A phenylalanine on a loop, with a leucine and two asparagines close by in the chain, marks one edge of a site on the manganese-dependent 2,3-dihydroxybiphenyl 1,2-dioxygenase (BphC) of Geobacillus genomosp. 3. This enzyme is the target of a 105-residue helical minibinder. Every structure and binding outcome here is a computational prediction, and none comes from an experiment.

Target sequence: MTAEIAKFGHIALITPNLEKSVWFFRDIVGLEEVDRQGDTIFLRAWGDWEHHTLSLTPGNRARVDHIAWRTKRPEDVETFAEQLKAKGTEVQWIEPGEEKGQGKAIRFRLPNGYPFEIYYDVEKPKAPEGKKSRLKNNVYRPSYGIAPRRIDHVNVWTTNPSEIHQWLKDNMGFKMREYIRLNNGFVAGGWMSVTPLVHDIGVMVDPKGQPNRLHHFAYYLDNVTDILRAADILREHDITIEMGGPGRHGISQAFFLYVKDPGSGHRLELFSGGYLIFDPDWEPIEWQEHELQEGLIWYGPEMKPGGPMDDTTEC

Starting binder sequence: SPEIRQLLQRIEQLLQRARERIERGDLDEAIEELLRALREILQALEEALERNPEDERIRPLLYNLTWAIALAQMMIKRGDYDEAIAFLMELLREILQALEEALES

Computed backbone of the complex, before any changes:
């Protein structure tokens, strides 16, 4: 039985301003604070069947502690560990409870240094008093903040995306869904998944040549109009909406809005819509250089210096 | 290397010419000059990679520059000339800094 990744589970971020980052993610974005361990704060989108989808730890500067992937079966964690070690990847075991709400896991770095974690056992959400839904799920949507339903995907930057695309395919079973090919044959970006999503992870070339930066992670909103409400909330609190507003990607066909956490500079994408892939014989969509505008920005915000095209955080 | 030093001097000259064109309001000519400068750098990086295919410093610059030129051309196609100029000028400054740092190591 081949070991399999089930989903993007959570991201662990380091922030130089914990109080500001918590205000942004908990109070503005509307993620529920579910736990604390030492100085680390754990947060969850209301619809995720997970202990947490985001953790925030104080540090000297913005960094990524790990990007975490849940396996389909409990035994897959050890199978991935064995397979990664056999290919020369250094693997660190994380004991149960070392990360709050989580069983044993492995941590390792991709060839370019991306910090990944693979786990299975995780505590499930328990509704606070008065928040248990009669729809039989554990929690209902909060009445405050943007209140996204679930974590959706991560997008990361590197010096040679093709190398990482191949590594993800060979070692974690990701499949290419859409990609950009430039006129000289260079693949500038790829959107890959193990789920029906167009991407659980996007890997693109870093315009500044850095090996492992985080461009964004995304939370999903049930309705496209929730993105407009999110824009109002952000505007009310004088939080800059990057690129001047919401738009639509040609790749994935989803509606989006980019915003940085003011406490750290980590970029959040608010994401809605997009198509799903259920067919096993899906053929990857190629976007060529002359189609770059339509692939990235079908309509909406303009590309500008110092924004999402060249400014981001390190892993 | 003497090649990097020569490239630095060329980049600085092209930046000065582009700045002069911008001051005159010749935005199309400034963009053309900046793109010409970037294509010259791209050519130099490609030739350097051919001489040393495993150079871990050249390959990322080549990927980075190729992508950045494509982005700038997208901005120009949309008519975002001021934004394209700002992006290209900052890119050339960053390349200058990277090459100067390489000379110091």
């Amino acid at each position: 039985m081949t070991a399999e990744i089930a989903k993007f589970g959570h991201i662990a971020l380091i922030t130089p301003n914990l109080e500001k980052s918590v205000w942004f993610f908990r109070d503005i974005v509307g993620l529920e604070e579910v736990d604390r361990q030492g100085d680390t704060i754990f947060l969850r989108a209301w619809g995720d069947w997970e202990h947490h989808t985001l953790s925030l730890t104080p540090g000297n500067r913005a960094r990524v502690d790990h990007i975490a992937w849940r396996t389909k079966r409990p035994e897959d964690v050890e199978t991935f560990a064995e397979q990664l070690k056999a290919k020369g990847t250094e693997v660190q075991w994380i004991e149960p409870g070392e990360e709050k709400g989580q069983g044993k896991a492995i941590r390792f770095r991709l060839p370019n240094g991306y910090p990944f974690e693979i786990y299975y056992d995780v505590e499930k959400p328990k509704a606070p008093e008065g928040k248990k839904s009669r729809l039989k799920n554990n929690v209902y949507r909060p009445s405050y903040g943007i209140a996204p339903r679930r974590i959706d995907h991560v997008n990361v930057w590197t010096t040679n995306p093709s190398e990482i695309h191949q590594w993800l395919k060979d070692n974690m079973g990701f499949k290419m869904r859409e990609y950009i090919r430039l006129n000289n044959g260079f693949v500038a970006g790829g959107w890959m998944s193990v789920t029906p999503l167009v991407h659980d992870i996007g890997v693109m070339v870093d315009p500044k040549g850095q090996p492992n930066r985080l461009h964004h992670f995304a939370y999903y909103l049930d309705n496209v109009t929730d993105i407009l409400r999110a824009a109002d909330i952000l505007r009310e609190h004088d939080i800059t909406i990057e690129m001047g507003g919401p738009g639509r990607h040609g790749i994935s066909q989803a509606f989006f809005l980019y915003v940085k956490d003011p406490g750290s500079g980590h970029r959040l994408e608010l994401f809605s819509g997009g198509y799903l892939i259920f067919d096993p014989d899906w053929e990857p969509i190629e976007w060529q250089e002359h189609e770059l505008q339509e692939g990235l920005i079908w309509y909406g915000p303009e590309m500008k210096p110092g924004g999402p095209m060249d400014d981001t955080t390190e892993c | 290397s003497p090649e990097i030093r020569q490239l630095l001097q060329r980049i600085e000259q092209l930046l000065q010419r582009a700045r002069e064109r911008i001051e005159r309001g010749d935005l199309d000519e400034a963009i053309e000059e900046l793109l010409r400068a970037l294509r010259e750098i791209l050519q130099a990086l490609e030739e350097a990679l051919e001489r040393n295919p495993e150079d871990e410093r050249i390959r990322p610059l080549l990927y980075n520059l190729t992508w950045a030129i494509a982005l700038a051309q997208m901005m120009i196609k949309r008519g975002d000339y001021d934004e394209a100029i700002a992006f290209l000028m900052e890119l050339l400054r960053e390349i200058l800094q990277a090459l100067e740092e390489a000379l110091e190591s």

The binder meets the target mainly through helix 3, where Trp67 lies against a hydrophobic patch that includes target Ile180, Ala188, Met204 and Val205. Residues numbered above 105 always belong to the target, and the others named here belong to the binder. Each design is made from, and compared with, the best one so far, called the template.

What happens when the starting binder takes Ala70Val in helix 3, with Ala86Leu and Glu94Asp in helix 4?

Prediction: Essentially no change, so the start remains the template. Ala70 touches target Glu289, whereas the larger valine meets Leu292. Position 86 makes no lasting contact either way, and Asp94 gives up a faint one with Lys208. The binder shifts, picking up a hydrogen bond from Glu56 to target Thr159 while Tyr63 and Trp67 lose some packing, and these effects may cancel.

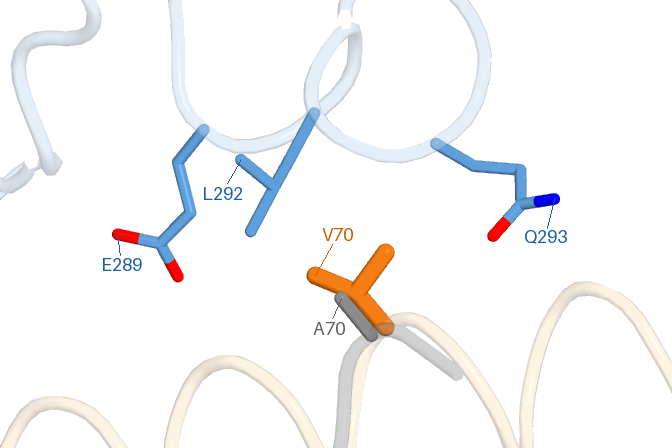
Ala70Val, with the earlier binder laid onto the new pose, the old side chain in gray, the new one in orange, and target Glu289, Leu292 and Gln293 in blue. The close-ups each come from a single predicted structure, whose polar contacts are dashed; the text goes by what most predictions agree on, which may be fewer bonds.

How do Asn64Trp, Gln73His and Arg78Met, all in helix 3, fare together?

Prediction: They come out about even and are not kept. Trp64 retains the asparagine's hydrogen bond to the backbone of target Pro207 and spreads over Lys208 and Gly209. His73 loses a marginal contact with Glu289, and Met78 stays against Gln293 but no longer reaches Glu302. Wider coverage of one loop may offset the losses elsewhere.

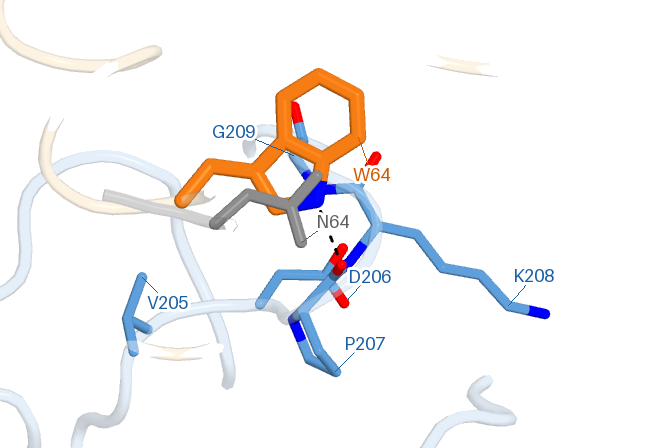
Asn64Trp beside the target stretch from Val205 to Gly209.

What follows from Ala70Lys and Gln73His, combined with Asp80Lys in the loop after helix 3?

Prediction: A large loss, and the template stands. The binder can no longer be placed reliably. In the template, Ala70 and, faintly, Gln73 touch target Glu289, while Asp80 sits near the like charge of Glu302, so lysines might seem suitable. A long charged side chain may fit poorly at position 70, but no mutation is tested alone.

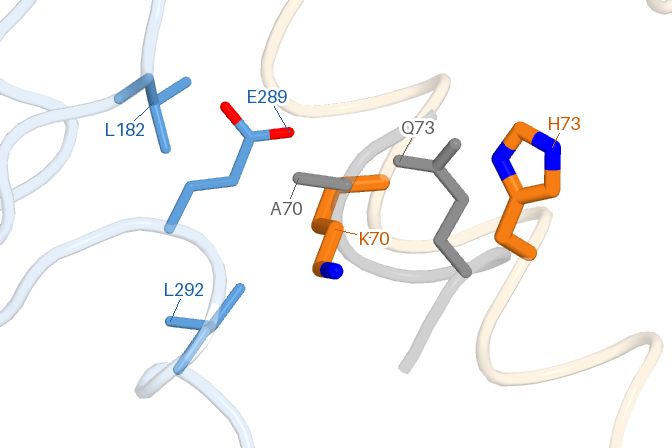
Ala70Lys and Gln73His with target Leu182, Glu289 and Leu292.

What is the effect of Pro60Ser and Gln73Arg in helix 3, plus Ala86Arg in helix 4?

Prediction: This design brings a gain, and all three mutations enter the template. Pro60 grazes target Gly209 and Ser60 grazes Thr159, position 73 stays at the fringe of Glu289, and position 86 still has no regular partner. Elsewhere, Arg78 trades its contact with Gln293 for a hydrogen bond to the backbone of Met303. The mutated residues' own contacts do not explain the result, though removing a helical proline or adding positive charge near target glutamates could help.

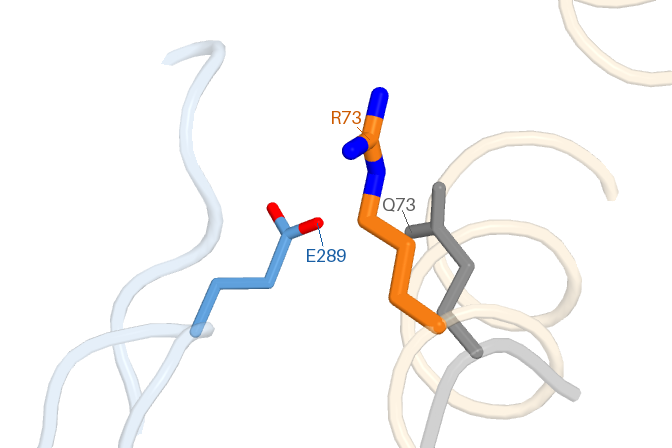
Gln73Arg and target Glu289.

What does Tyr63Leu, in helix 3, do to this template?

Prediction: Little changes, and Tyr63 is retained. The tyrosine contacts target Asn160, Pro161, Phe186, Val187 and Val205, and hydrogen bonds to the Val187 backbone. Leucine keeps only Phe186 and Val205, while binder Arg59 also comes against Phe186. Hydrophobic contact therefore seems to matter more here than the hydroxyl group.

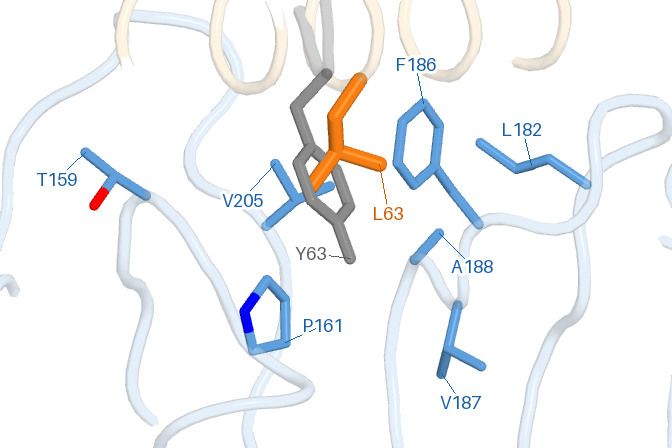
Tyr63Leu among target residues including Pro161, Phe186, Val187 and Val205.

One helical turn along, what comes of Thr66Met?

Prediction: The loss is large, and the mutation is dropped. Thr66 rests against target Leu182 and Asn184 and hydrogen bonds to the latter. With methionine, no dependable binding arrangement emerges. Its flexible, unbranched chain may suit this loop poorly, but there are no new contacts to confirm that.

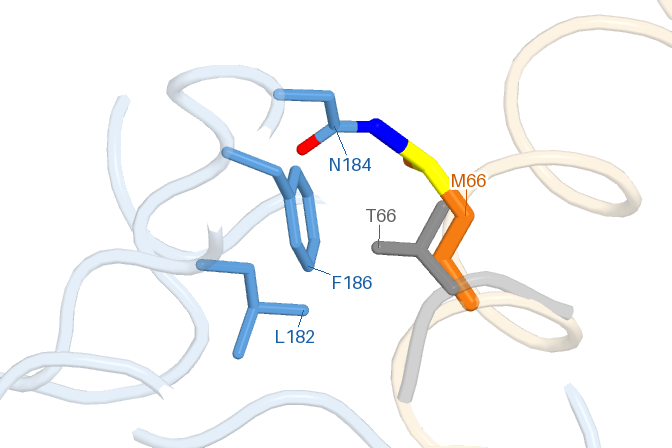
Thr66Met with target Leu182, Asn184 and Phe186.

How does the template respond to Ser60Glu together with Arg73Gln?

Prediction: With a large loss, so Ser60 and Arg73 stay. These two only brush target Thr159 and Glu289, respectively, and the contacts of their replacements are unknown. Both mutations make the binder more negative, which may be unfavorable at a site with several acidic residues. Their separate effects cannot be told apart.

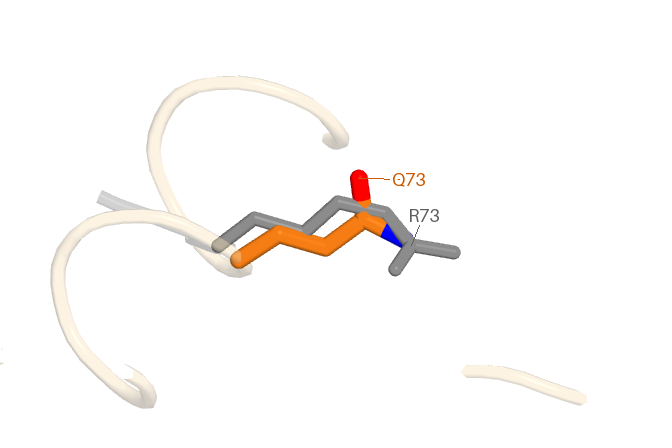
Arg73Gln, with the earlier binder laid onto the new pose and no target residue drawn.

Back at position 66, what comes of Thr66Phe?

Prediction: A gain, which puts Phe66 in the template. The threonine's contacts with target Leu182 and Asn184, hydrogen bond included, give way to contact with Phe186. Binder Ser60 now hydrogen bonds to the Gly209 backbone and Ala70 reaches Leu182, although Tyr63 loses its bond to Val187. Since methionine fares so differently, the benefit plausibly comes from pairing two aromatic rings and not from hydrophobicity alone.

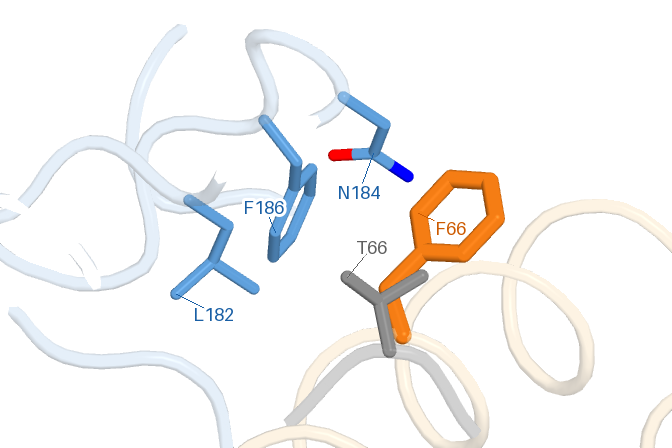
Thr66Phe with target Leu182, Asn184 and Phe186.

With Phe66 in place, what does Tyr63Trp do?

Prediction: It causes a large loss and is discarded. Tyr63 lies against target Asn160 and Phe186, while the tryptophan design finds no trustworthy position on the target. Given that the smaller leucine is tolerated in an earlier template, the double ring is probably too bulky for this spot.

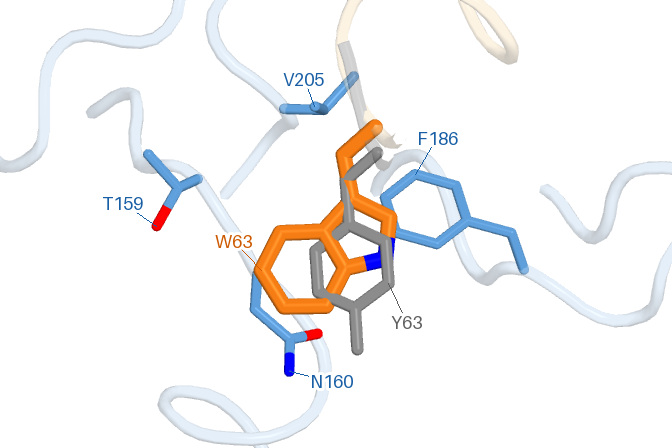
Tyr63Trp with target Thr159, Asn160, Phe186 and Val205.

At the far end of helix 3, what is the result of Arg78His?

Prediction: A large loss leaves the template as it is. Arg78 forms a salt bridge with target Glu302 and hydrogen bonds to Gln293 and the Met303 backbone. The histidine design has no well-defined placement. Being shorter and mostly uncharged, histidine presumably cannot span the same partners.

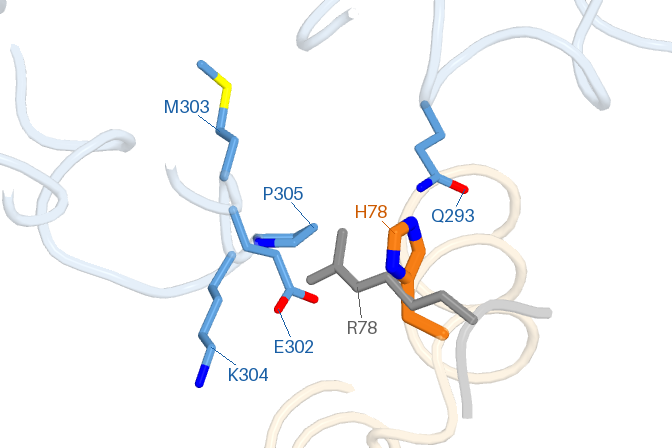
Arg78His with target Gln293 and the loop from Glu302 to Pro305.

What about Arg78Gln at the same position?

Prediction: Here too the loss is large, and arginine stays. Glutamine still hydrogen bonds to target Gln293, but the links to Glu302 and Met303 are gone, and binder Met75 and Phe87 both come away from Pro305. Arginine's reach and charge appear to hold this loop in the present template. The earlier design containing Arg78Met comes out even, so that need may depend on the surrounding residues.

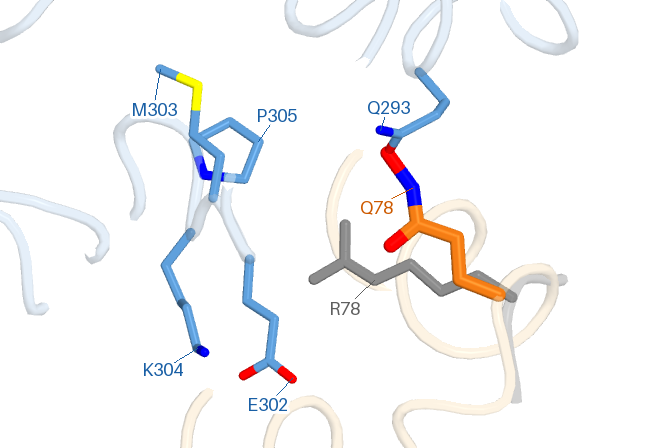
Arg78Gln with target Gln293, Glu302, Met303, Lys304 and Pro305.

How does Met74Phe, on the same face of helix 3, turn out?

Prediction: The design suffers a large loss and is set aside. Met74 nestles against Leu292 and Gln293 on a target helix, and with phenylalanine the binder's position becomes uncertain. A rigid ring may be unable to follow a surface to which methionine can adapt.

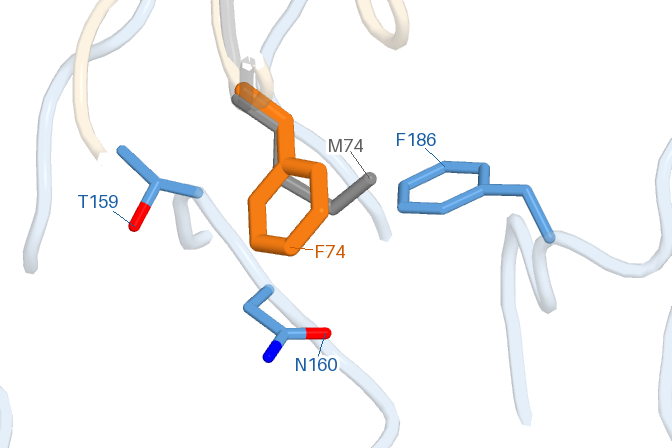
Met74Phe, with the earlier binder laid onto the new pose and target Thr159, Asn160 and Phe186 drawn.

What happens when Asn64Gln lengthens a helix 3 side chain by one carbon?

Prediction: There is a gain, and Gln64 is carried forward. Asn64 touches target Pro207 and hydrogen bonds to its backbone. Glutamine gives up that bond but lies along Pro207, Lys208 and Gly209, while Phe66 adds a contact with Asn184. A better fit to the loop may outweigh the lost bond. Coverage alone is no guarantee, since Trp64 reaches the same residues in a combined design with no net change.

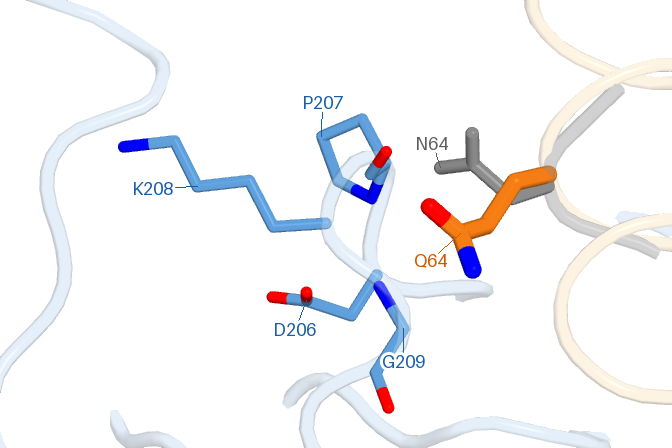
Asn64Gln with target Asp206, Pro207, Lys208 and Gly209.

What is the effect of Met75Tyr, also in helix 3?

Prediction: A loss, so Met75 remains. Either side chain contacts target Pro305, but with tyrosine, binder Leu71 leaves Pro305, Phe87 leaves Gly306 and Gln64 leaves Pro207. Arg78 also ends up near the like charge of Lys304. The ring seems to unsettle its neighbors by more than new contacts, such as Met74 with Met303, can repay.

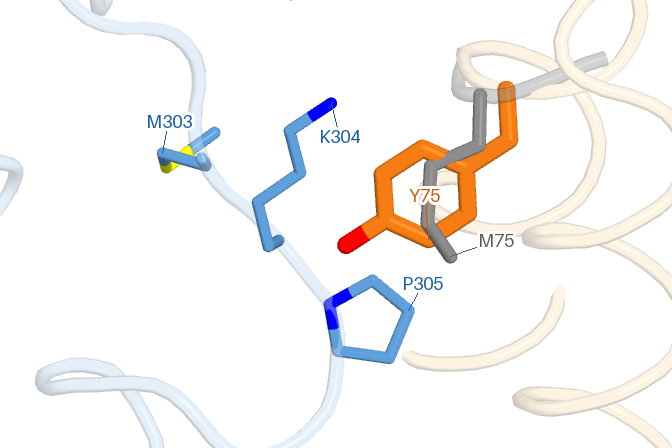
Met75Tyr with target Met303, Lys304 and Pro305.

The best design of the series carries Pro60Ser, Asn64Gln, Thr66Phe, Gln73Arg and Ala86Arg. It shows a large predicted gain over the start, and its interface is modelled with confidence.

Final binder sequence: SPEIRQLLQRIEQLLQRARERIERGDLDEAIEELLRALREILQALEEALERNPEDERIRSLLYQLFWAIALARMMIKRGDYDEAIRFLMELLREILQALEEALES

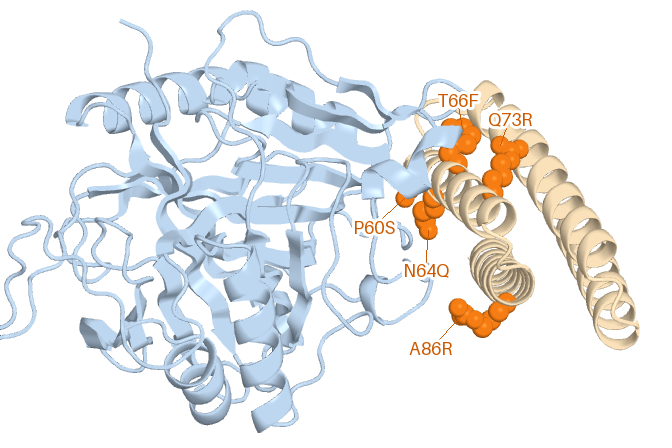
The whole final complex, with the target in pale blue, the binder in pale orange and the side chains that differ from the start as orange spheres.

Against this target, the predictions favor a helix with a hydrophobic center and polar side chains toward its far end. Trp67, which is never varied, covers the central patch. Beside it, they favor phenylalanine at 66 against target Phe186, tyrosine or leucine at 63, and glutamine at 64 along the Pro207 loop. A small residue at 70 and flexible methionines at 74 and 75 suit the surface running from Glu289 to Pro305, with Leu71 and Phe87 also resting on that proline.

Among the polar positions, arginine is favored at 78, where it links target Gln293, Glu302 and Met303. In the final model Arg73 also forms a salt bridge with Glu289 and Lys77 hydrogen bonds to the His290 backbone, though neither contribution is isolated. The predictions argue against tryptophan at 63, methionine at 66, phenylalanine at 74, tyrosine at 75, and histidine or glutamine at 78. They also disfavor Glu60 paired with Gln73, and lysines at 70 and 80 combined with His73.